# Fitting a minibinder to the side of a four helix bundle

The target, a four helix bundle protein from a Pseudomonadota bacterium, presented a mostly helical surface: a strip of hydrophobic side chains with charged and polar groups along its borders. A minibinder of 90 residues covered it with its first and fourth helices. All structures and outcomes here were computed by a model, so they are plausible predictions that no measurement has confirmed.

Target sequence: MSFASFSRPAYINSFRRIIMPFAFEELHVYQVALKWVALSNALTYTPRFNLKRTILDQLGRASLSIPLNIAEGNGRWHDAEKKQYFRIARGSIFECVAIIQVLKSIGEIPEPRFSECYSCLEQLSKMMAGLIKSVE

Starting binder: SPPLSDDERRRQAIRALEQVIEEPEEAAAAEMRRYHRATGSPEAGRSRAAYRRLLRRASRNPRSFRQVPEPFRSEQRAIARLYRLLRRLQ

Co-folded model of the target and the binder:
Amino acid sequence: MSFASFSRPAYINSFRRIIMPFAFEELHVYQVALKWVALSNALTYTPRFNLKRTILDQLGRASLSIPLNIAEGNGRWHDAEKKQYFRIARGSIFECVAIIQVLKSIGEIPEPRFSECYSCLEQLSKMMAGLIKSVE
Amino acid sequence: SPPLSDDERRRQAIRALEQVIEEPEEAAAAEMRRYHRATGSPEAGRSRAAYRRLLRRASRNPRSFRQVPEPFRSEQRAIARLYRLLRRLQ
């Protein structure tokens, strides 16, 4: 994985021109998790239906849990603590997969959108498995 | 196909959610069994069905959740949230 294309910090001014981003911002898995949050948020724009609102509310919470727990785990010193947070994120990825499958089954997500969402979550799942393995 | 009614959508969502919960429960049960075998636990003698029943109880009952081995608790909370969604749909 190359961090060079994603690791350049924004500079503020000449005496603060080098401001390092938080370490978790450089993780490709964190960047993909933010992409997922944006994709999942796009599903919430037509809540004409109480059942759909209930399902989408849970999807939103699970979606936000992913990048937040990746960032939290990355900031921990001990591998056991890191792994705990990364496993929380992985559980939330799975929860999102289940929820979008339910949305598809009731006709609330069209096939092209479902395929895009599923591909993103599948990528996240593989990256999270690798991240968990990397801390033992 | 014609549009689904709200009641049809509810029933279909319930069926779909039941189906999508089942696979992760099977995977979790198998993984817990492997964990108990690897650590020499007497619990390793449990059947896969017994592990599944433990996980289902844990999703509904905080006292039963403590019986889930520590490494699996974080992921099992996601399954528990799916069961709560299922109850809200019913």

Each trial modified the running best, initially the starting binder, and was compared with it. Residues belong to the binder unless marked as the target's.

## The two contact helices

Trial 1 combined A to N at position 16, E to N at position 75 and L to V at position 82, and scored far below the start. A16 had rested against target V102, E75 had paired with target R90, and L82 had touched target F94, E95 and A98. The variant could not be placed reliably, perhaps because hydrophobic contact and a charge pair suffered together.

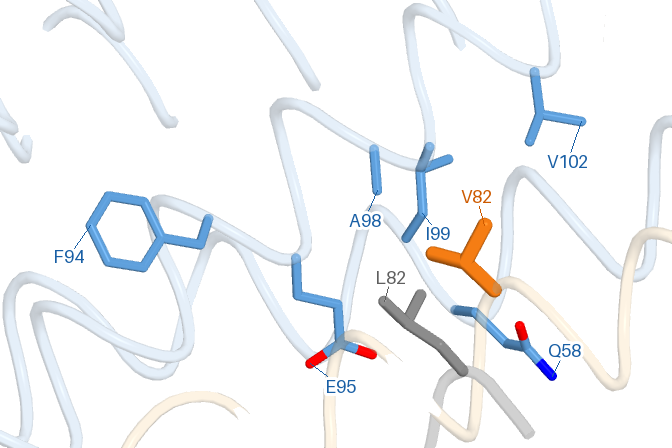
L to V at position 82 near target F94, E95 and A98, with the old side chain gray, the new one orange and target residues blue. Here and below, any dashes link polar atoms that lie close in one sampled model; only those that persist from model to model count as bonds in the text.

Trial 2, R to S at position 9 with L to F at position 17, gave a far poorer predicted binder. R9 had met target F49 and formed a salt bridge with target E108, while L17 had touched target V102. No dependable binding mode emerged, but a short, neutral serine could not have made that bridge.

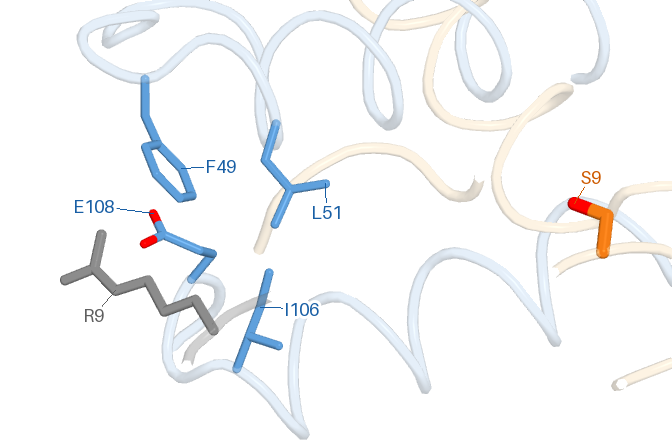
R to S at position 9, overlaid on the earlier pose beside target F49 and E108.

In trial 3, R to P at position 81 and L to F at position 82 were predicted to destabilize the complex greatly. R81 had made a salt bridge with target E95 and a backbone hydrogen bond to target Q58. The new arrangement was uncertain; proline removed the charge and may have distorted helix 4.

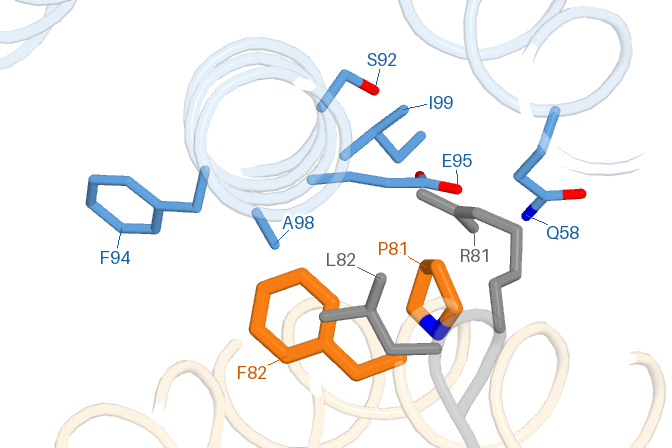
R to P at position 81 and L to F at position 82, with target Q58, F94 and E95.

Trial 4 paired P to F at position 71 with R to Y at position 81 and scored far below the running best. P71 had only grazed target R87, so losing the R81 salt bridge seemed the likelier cause, although the model offered no trustworthy placement to check.

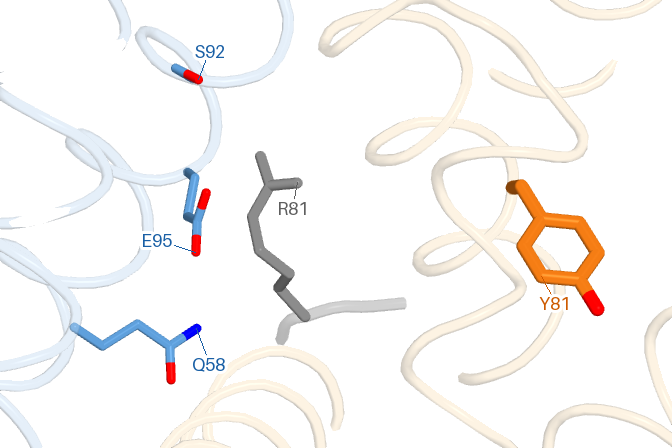
R to Y at position 81, overlaid on the earlier pose near target Q58 and E95.

## The hydrophobic strip and its charged borders

Trial 5, A to K at position 16 with L to F at position 85, was predicted to bind much more weakly. A16 had adjoined target V102, and L85 had fitted against target I55 and Q58. The larger side chains may have crowded these sites, but their contacts were unresolved.

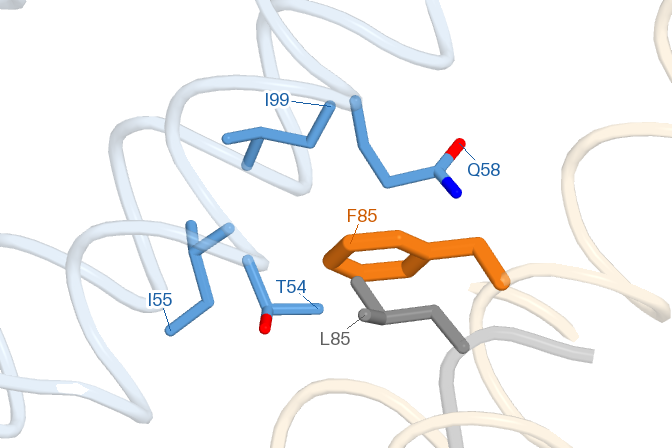
L to F at position 85 beside target T54, I55 and Q58.

Trial 6 introduced R to K at position 9 and E to R at position 75, which were predicted to stabilize the complex and were carried forward. K9 kept the contact with target F49 and the bridge to target E108, and also reached target I106. R75 had no steady partner, giving up target R87 and R90. Meanwhile, E70 paired with target R87, and A78 and I79 met target F94. These gains may have outweighed the lost bridge, though neither replacement was tested alone.

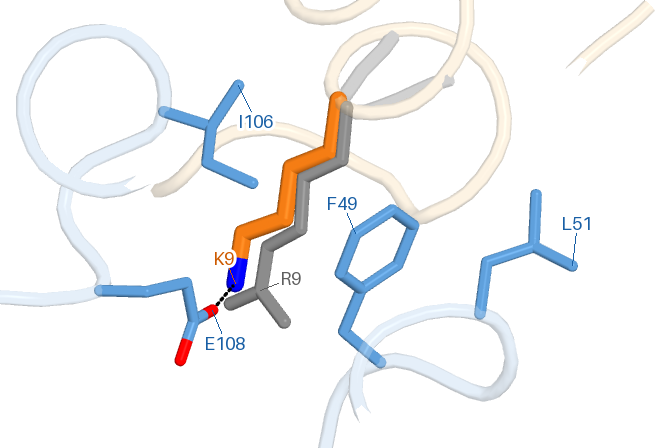
R to K at position 9 among target F49, I106 and E108.

With R to Q at position 10 and L to F at position 17, trial 7 was a far poorer predicted binder. R10 had leaned on target L51, and the variant found no convincing orientation. This second poor result with F17 suggested, without proving, that a ring fitted badly beside target V102.

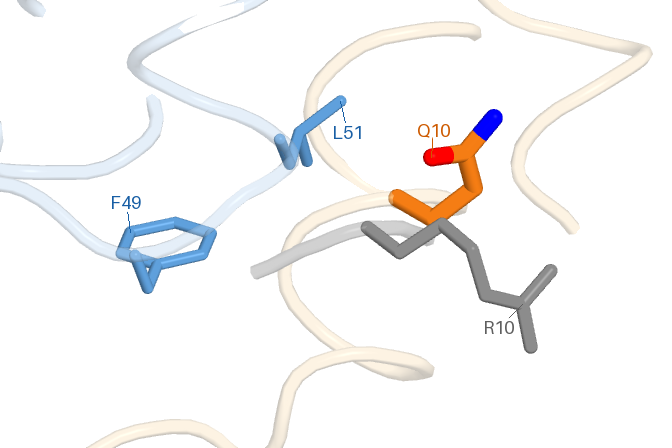
R to Q at position 10 near target F49 and L51.

Trial 8, A to H at position 78 and I to Y at position 79, scored far below the running best. H78 kept alanine's contacts with target G91 and F94, reached target E95 and hydrogen bonded to the backbone of target G91. However, position 79 lost target F94, and V20, P24 and S74 lost target Q101, F94 and I88, respectively. Added bulk may have propped the surfaces apart despite the new hydrogen bond.

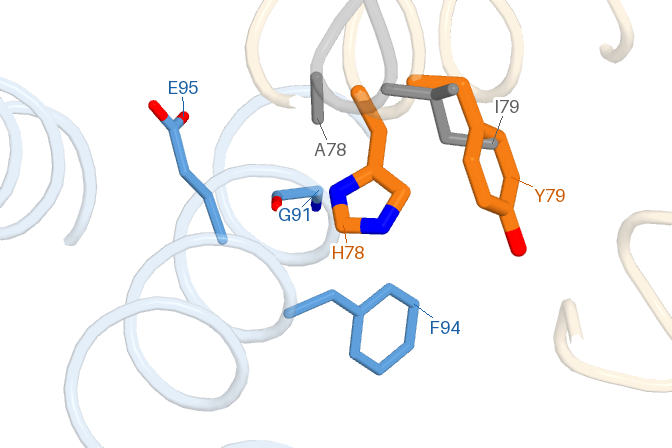
A to H at position 78 and I to Y at position 79, with target G91, F94 and E95.

## Around target F94 and E95

In trial 9, R to W at position 81 and L to Y at position 85 were predicted to destabilize the complex severely. Large rings replaced two neighbors of target Q58, and tryptophan could not supply a positive charge for target E95. Where the variant would sit remained unclear.

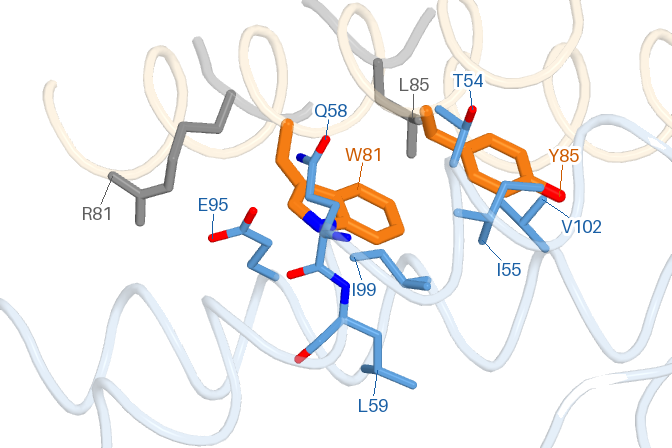
R to W at position 81 and L to Y at position 85, overlaid on the earlier pose near target I55, Q58 and E95.

Trial 10, P to L at position 24 with E to R at position 70, was predicted to bind more tightly and became the running best. The contacts did not explain why. L24 only brushed target F94 and A98, and position 70 lost its bridge to target R87. R75 met target F94 as A78, I79 and L82 left it, but also approached the like-charged target R90. Removing a proline may have steadied helix 1.

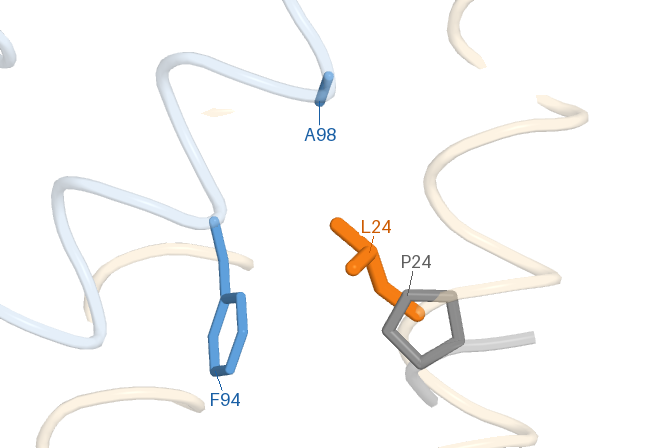
P to L at position 24 beside target F94 and A98.

Trial 11 brought L to Y at position 17 and S to D at position 74, yielding a far poorer predicted binder. S74 had touched target R87 and I88. Aspartate might have suited that arginine, which cast suspicion on the ring beside target V102, but no reliable structure settled the matter.

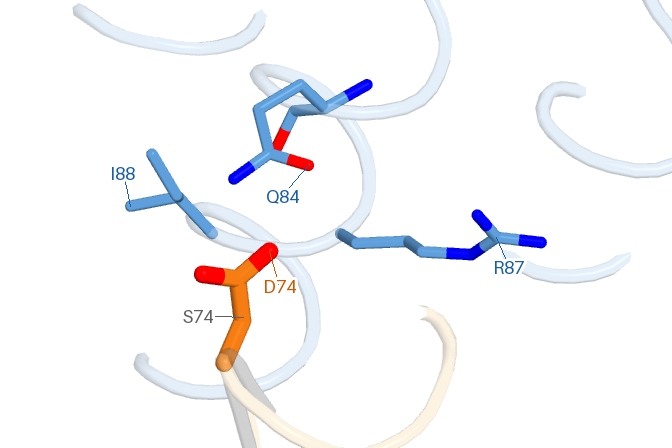
S to D at position 74 near target Q84, R87 and I88.

A to K at position 78 and R to F at position 81 put trial 12 far below the running best. Its geometry was uncertain, but lysine probably needed more room than alanine had occupied over target G91, and phenylalanine could not bridge to target E95.

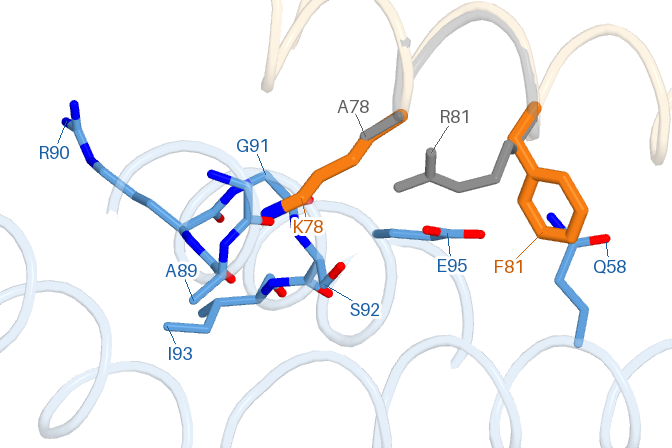
A to K at position 78 and R to F at position 81, overlaid on the earlier pose near target Q58, G91 and E95.

Trial 13 combined L to M at position 17, A to L at position 78 and R to K at position 81, and was predicted to bind much more weakly. M17 still touched target V102, while L78 traded target G91 for target F94 and E95. K81 kept the salt bridge but lost the hydrogen bond to target Q58. Contacts with target I106, Q101 and R87 were also lost, so preserving charge was not enough in this combination.

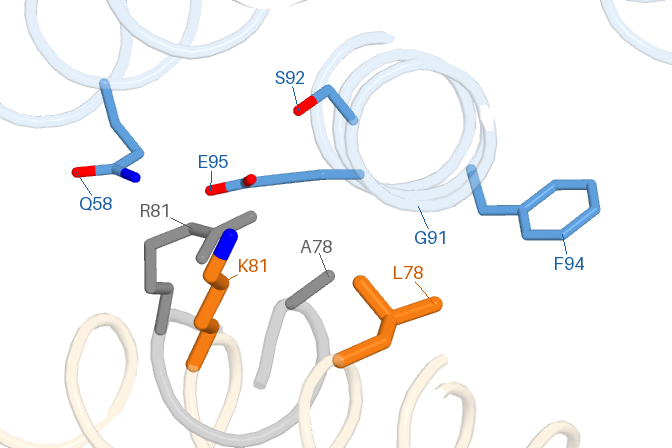
A to L at position 78 and R to K at position 81, with target Q58, G91, F94 and E95.

## The ends of the interface

Trial 14, P to S at position 71 and L to Q at position 85, scored far below the running best. S71 still touched target R87, but Q85 kept only target Q58. Both it and L89 lost target I55, and R81 lost its hydrogen bond, suggesting that polar glutamine loosened this hydrophobic cluster.

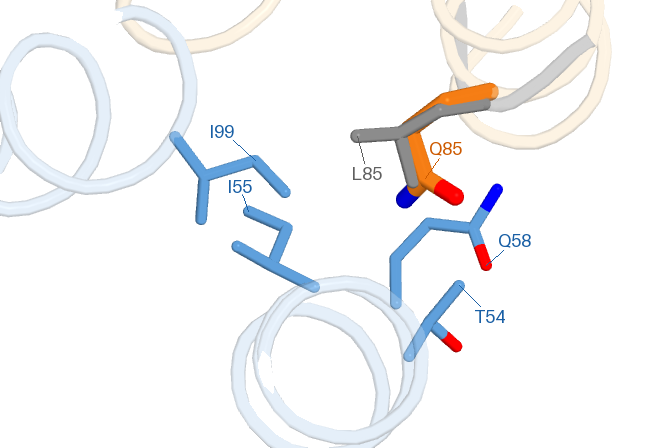
L to Q at position 85 beside target I55 and Q58.

Trial 15 made three replacements: V to A at position 20, R to E at position 70 and S to P at position 74. It was a better predicted binder, and all three were kept. A20 held target A98 but released target Q101, E70 had no steady partner, and P74 retained serine's contacts with target R87 and I88. L24 now settled against target F94, possibly because the smaller A20 let helix 1 approach.

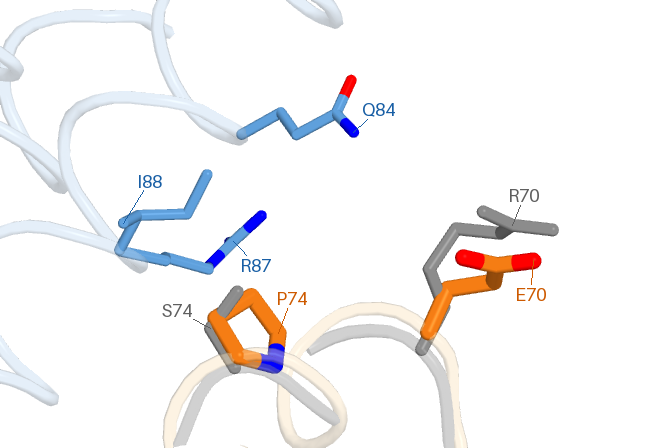
S to P at position 74 and R to E at position 70, with target Q84, R87 and I88.

In trial 16, K to M at position 9 and L to Y at position 85 were predicted to destabilize the complex greatly. M9 touched target L51 and I106 but lost target F49 and the bridge to target E108. Y85 added target T54, yet R88 lost that same residue, L82 lost target I99 and R81 lost its hydrogen bond. The ring may have displaced its neighbors.

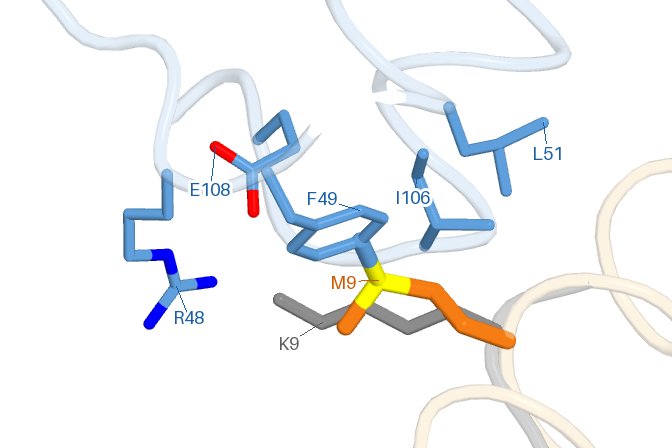
K to M at position 9 among target F49, L51, I106 and E108.

Trial 17, P to I at position 74 with R to V at position 81, was a far poorer predicted binder. The old residues had engaged target R87, I88, Q58 and E95, and the new ones could not be located with confidence. Valine lacked arginine's charge and reach, a plausible cause.

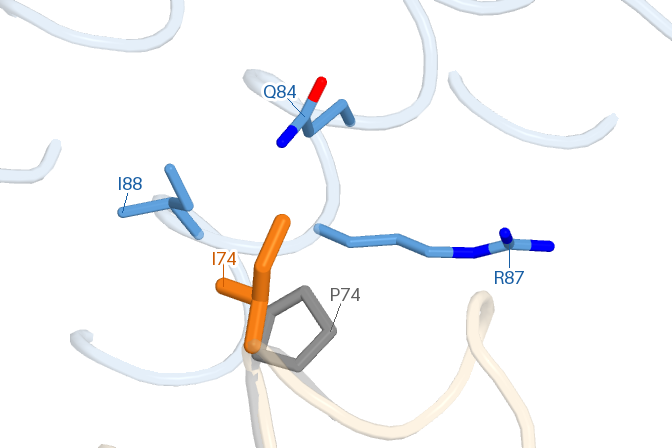
P to I at position 74 near target R87 and I88.

Trial 18 paired L to I at position 17 with R to L at position 88 and scored below the running best. I17 kept target V102, and L88 kept target T54 while removing a like charge near target R61. Despite that apparent relief, L82 lost target I99, perhaps reflecting a shift in fit.

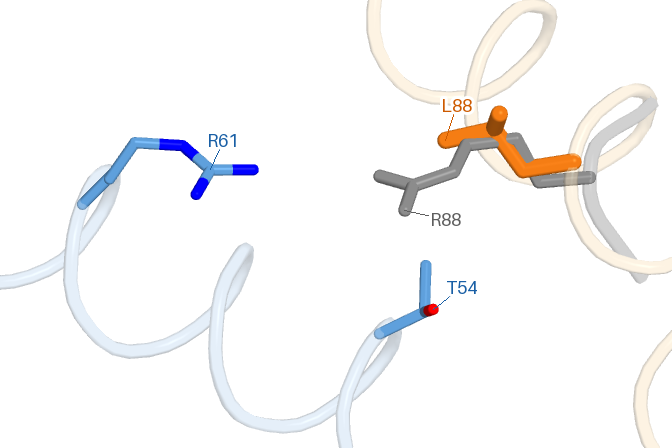
R to L at position 88 beside target T54 and R61.

Trial 19, K to L at position 9 with R to A at position 81, was predicted to bind more weakly. L9 retained only target I106, and A81 scarcely reached target Q58 and E95. Losing both salt bridges was the likely cost.

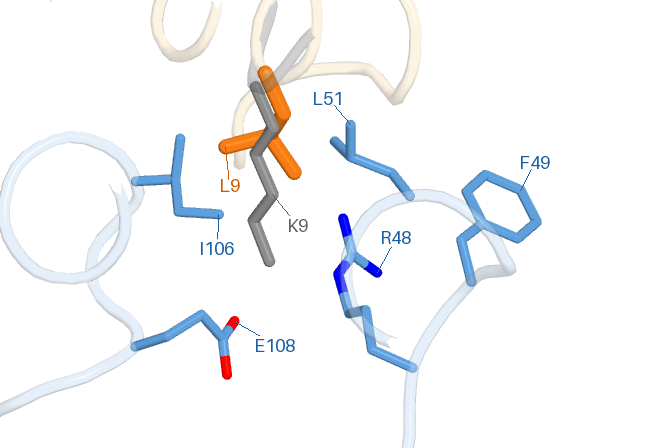
K to L at position 9 near target F49, I106 and E108.

## The whole interface

The best design came from trial 15 and scored far above the start, with a confidently modelled interface. It carried K9, A20, L24, P74 and R75, while position 70 had returned to glutamate.

Final binder: SPPLSDDEKRRQAIRALEQAIEELEEAAAAEMRRYHRATGSPEAGRSRAAYRRLLRRASRNPRSFRQVPEPFRPRQRAIARLYRLLRRLQ

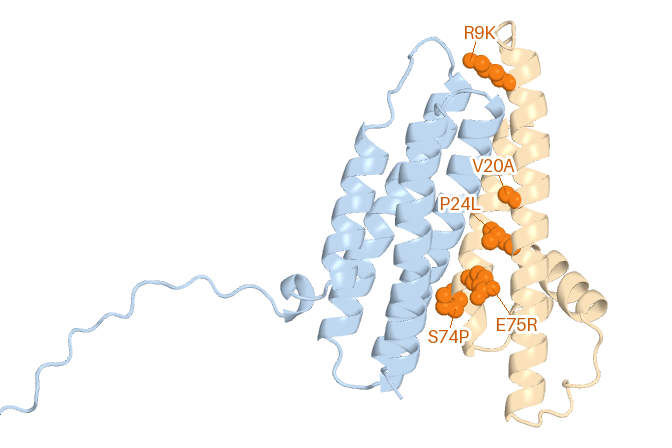
The final complex, with the target pale blue, the binder pale orange and side chains that differ from the start as orange spheres.

Since replacements always came in groups, the preferences at individual positions remained inferences. Along the hydrophobic strip, the predictions favored leucines at 17, 82 and 85, facing target V102, A98 and I55, with L24 on target F94 and the unchanged L89 on target L51 and I55. They favored small alanines at 16, 20 and 78, and accepted proline at 74.

At the borders, they favored lysine at 9 for target E108 and arginine at 81 for target E95, whereas the bridges from 70 and 75 appeared dispensable. They argued against aromatic rings at 17, 81 and 85, bulk over target G91, glutamine at 85, and removing the positive charge at 9 or 81.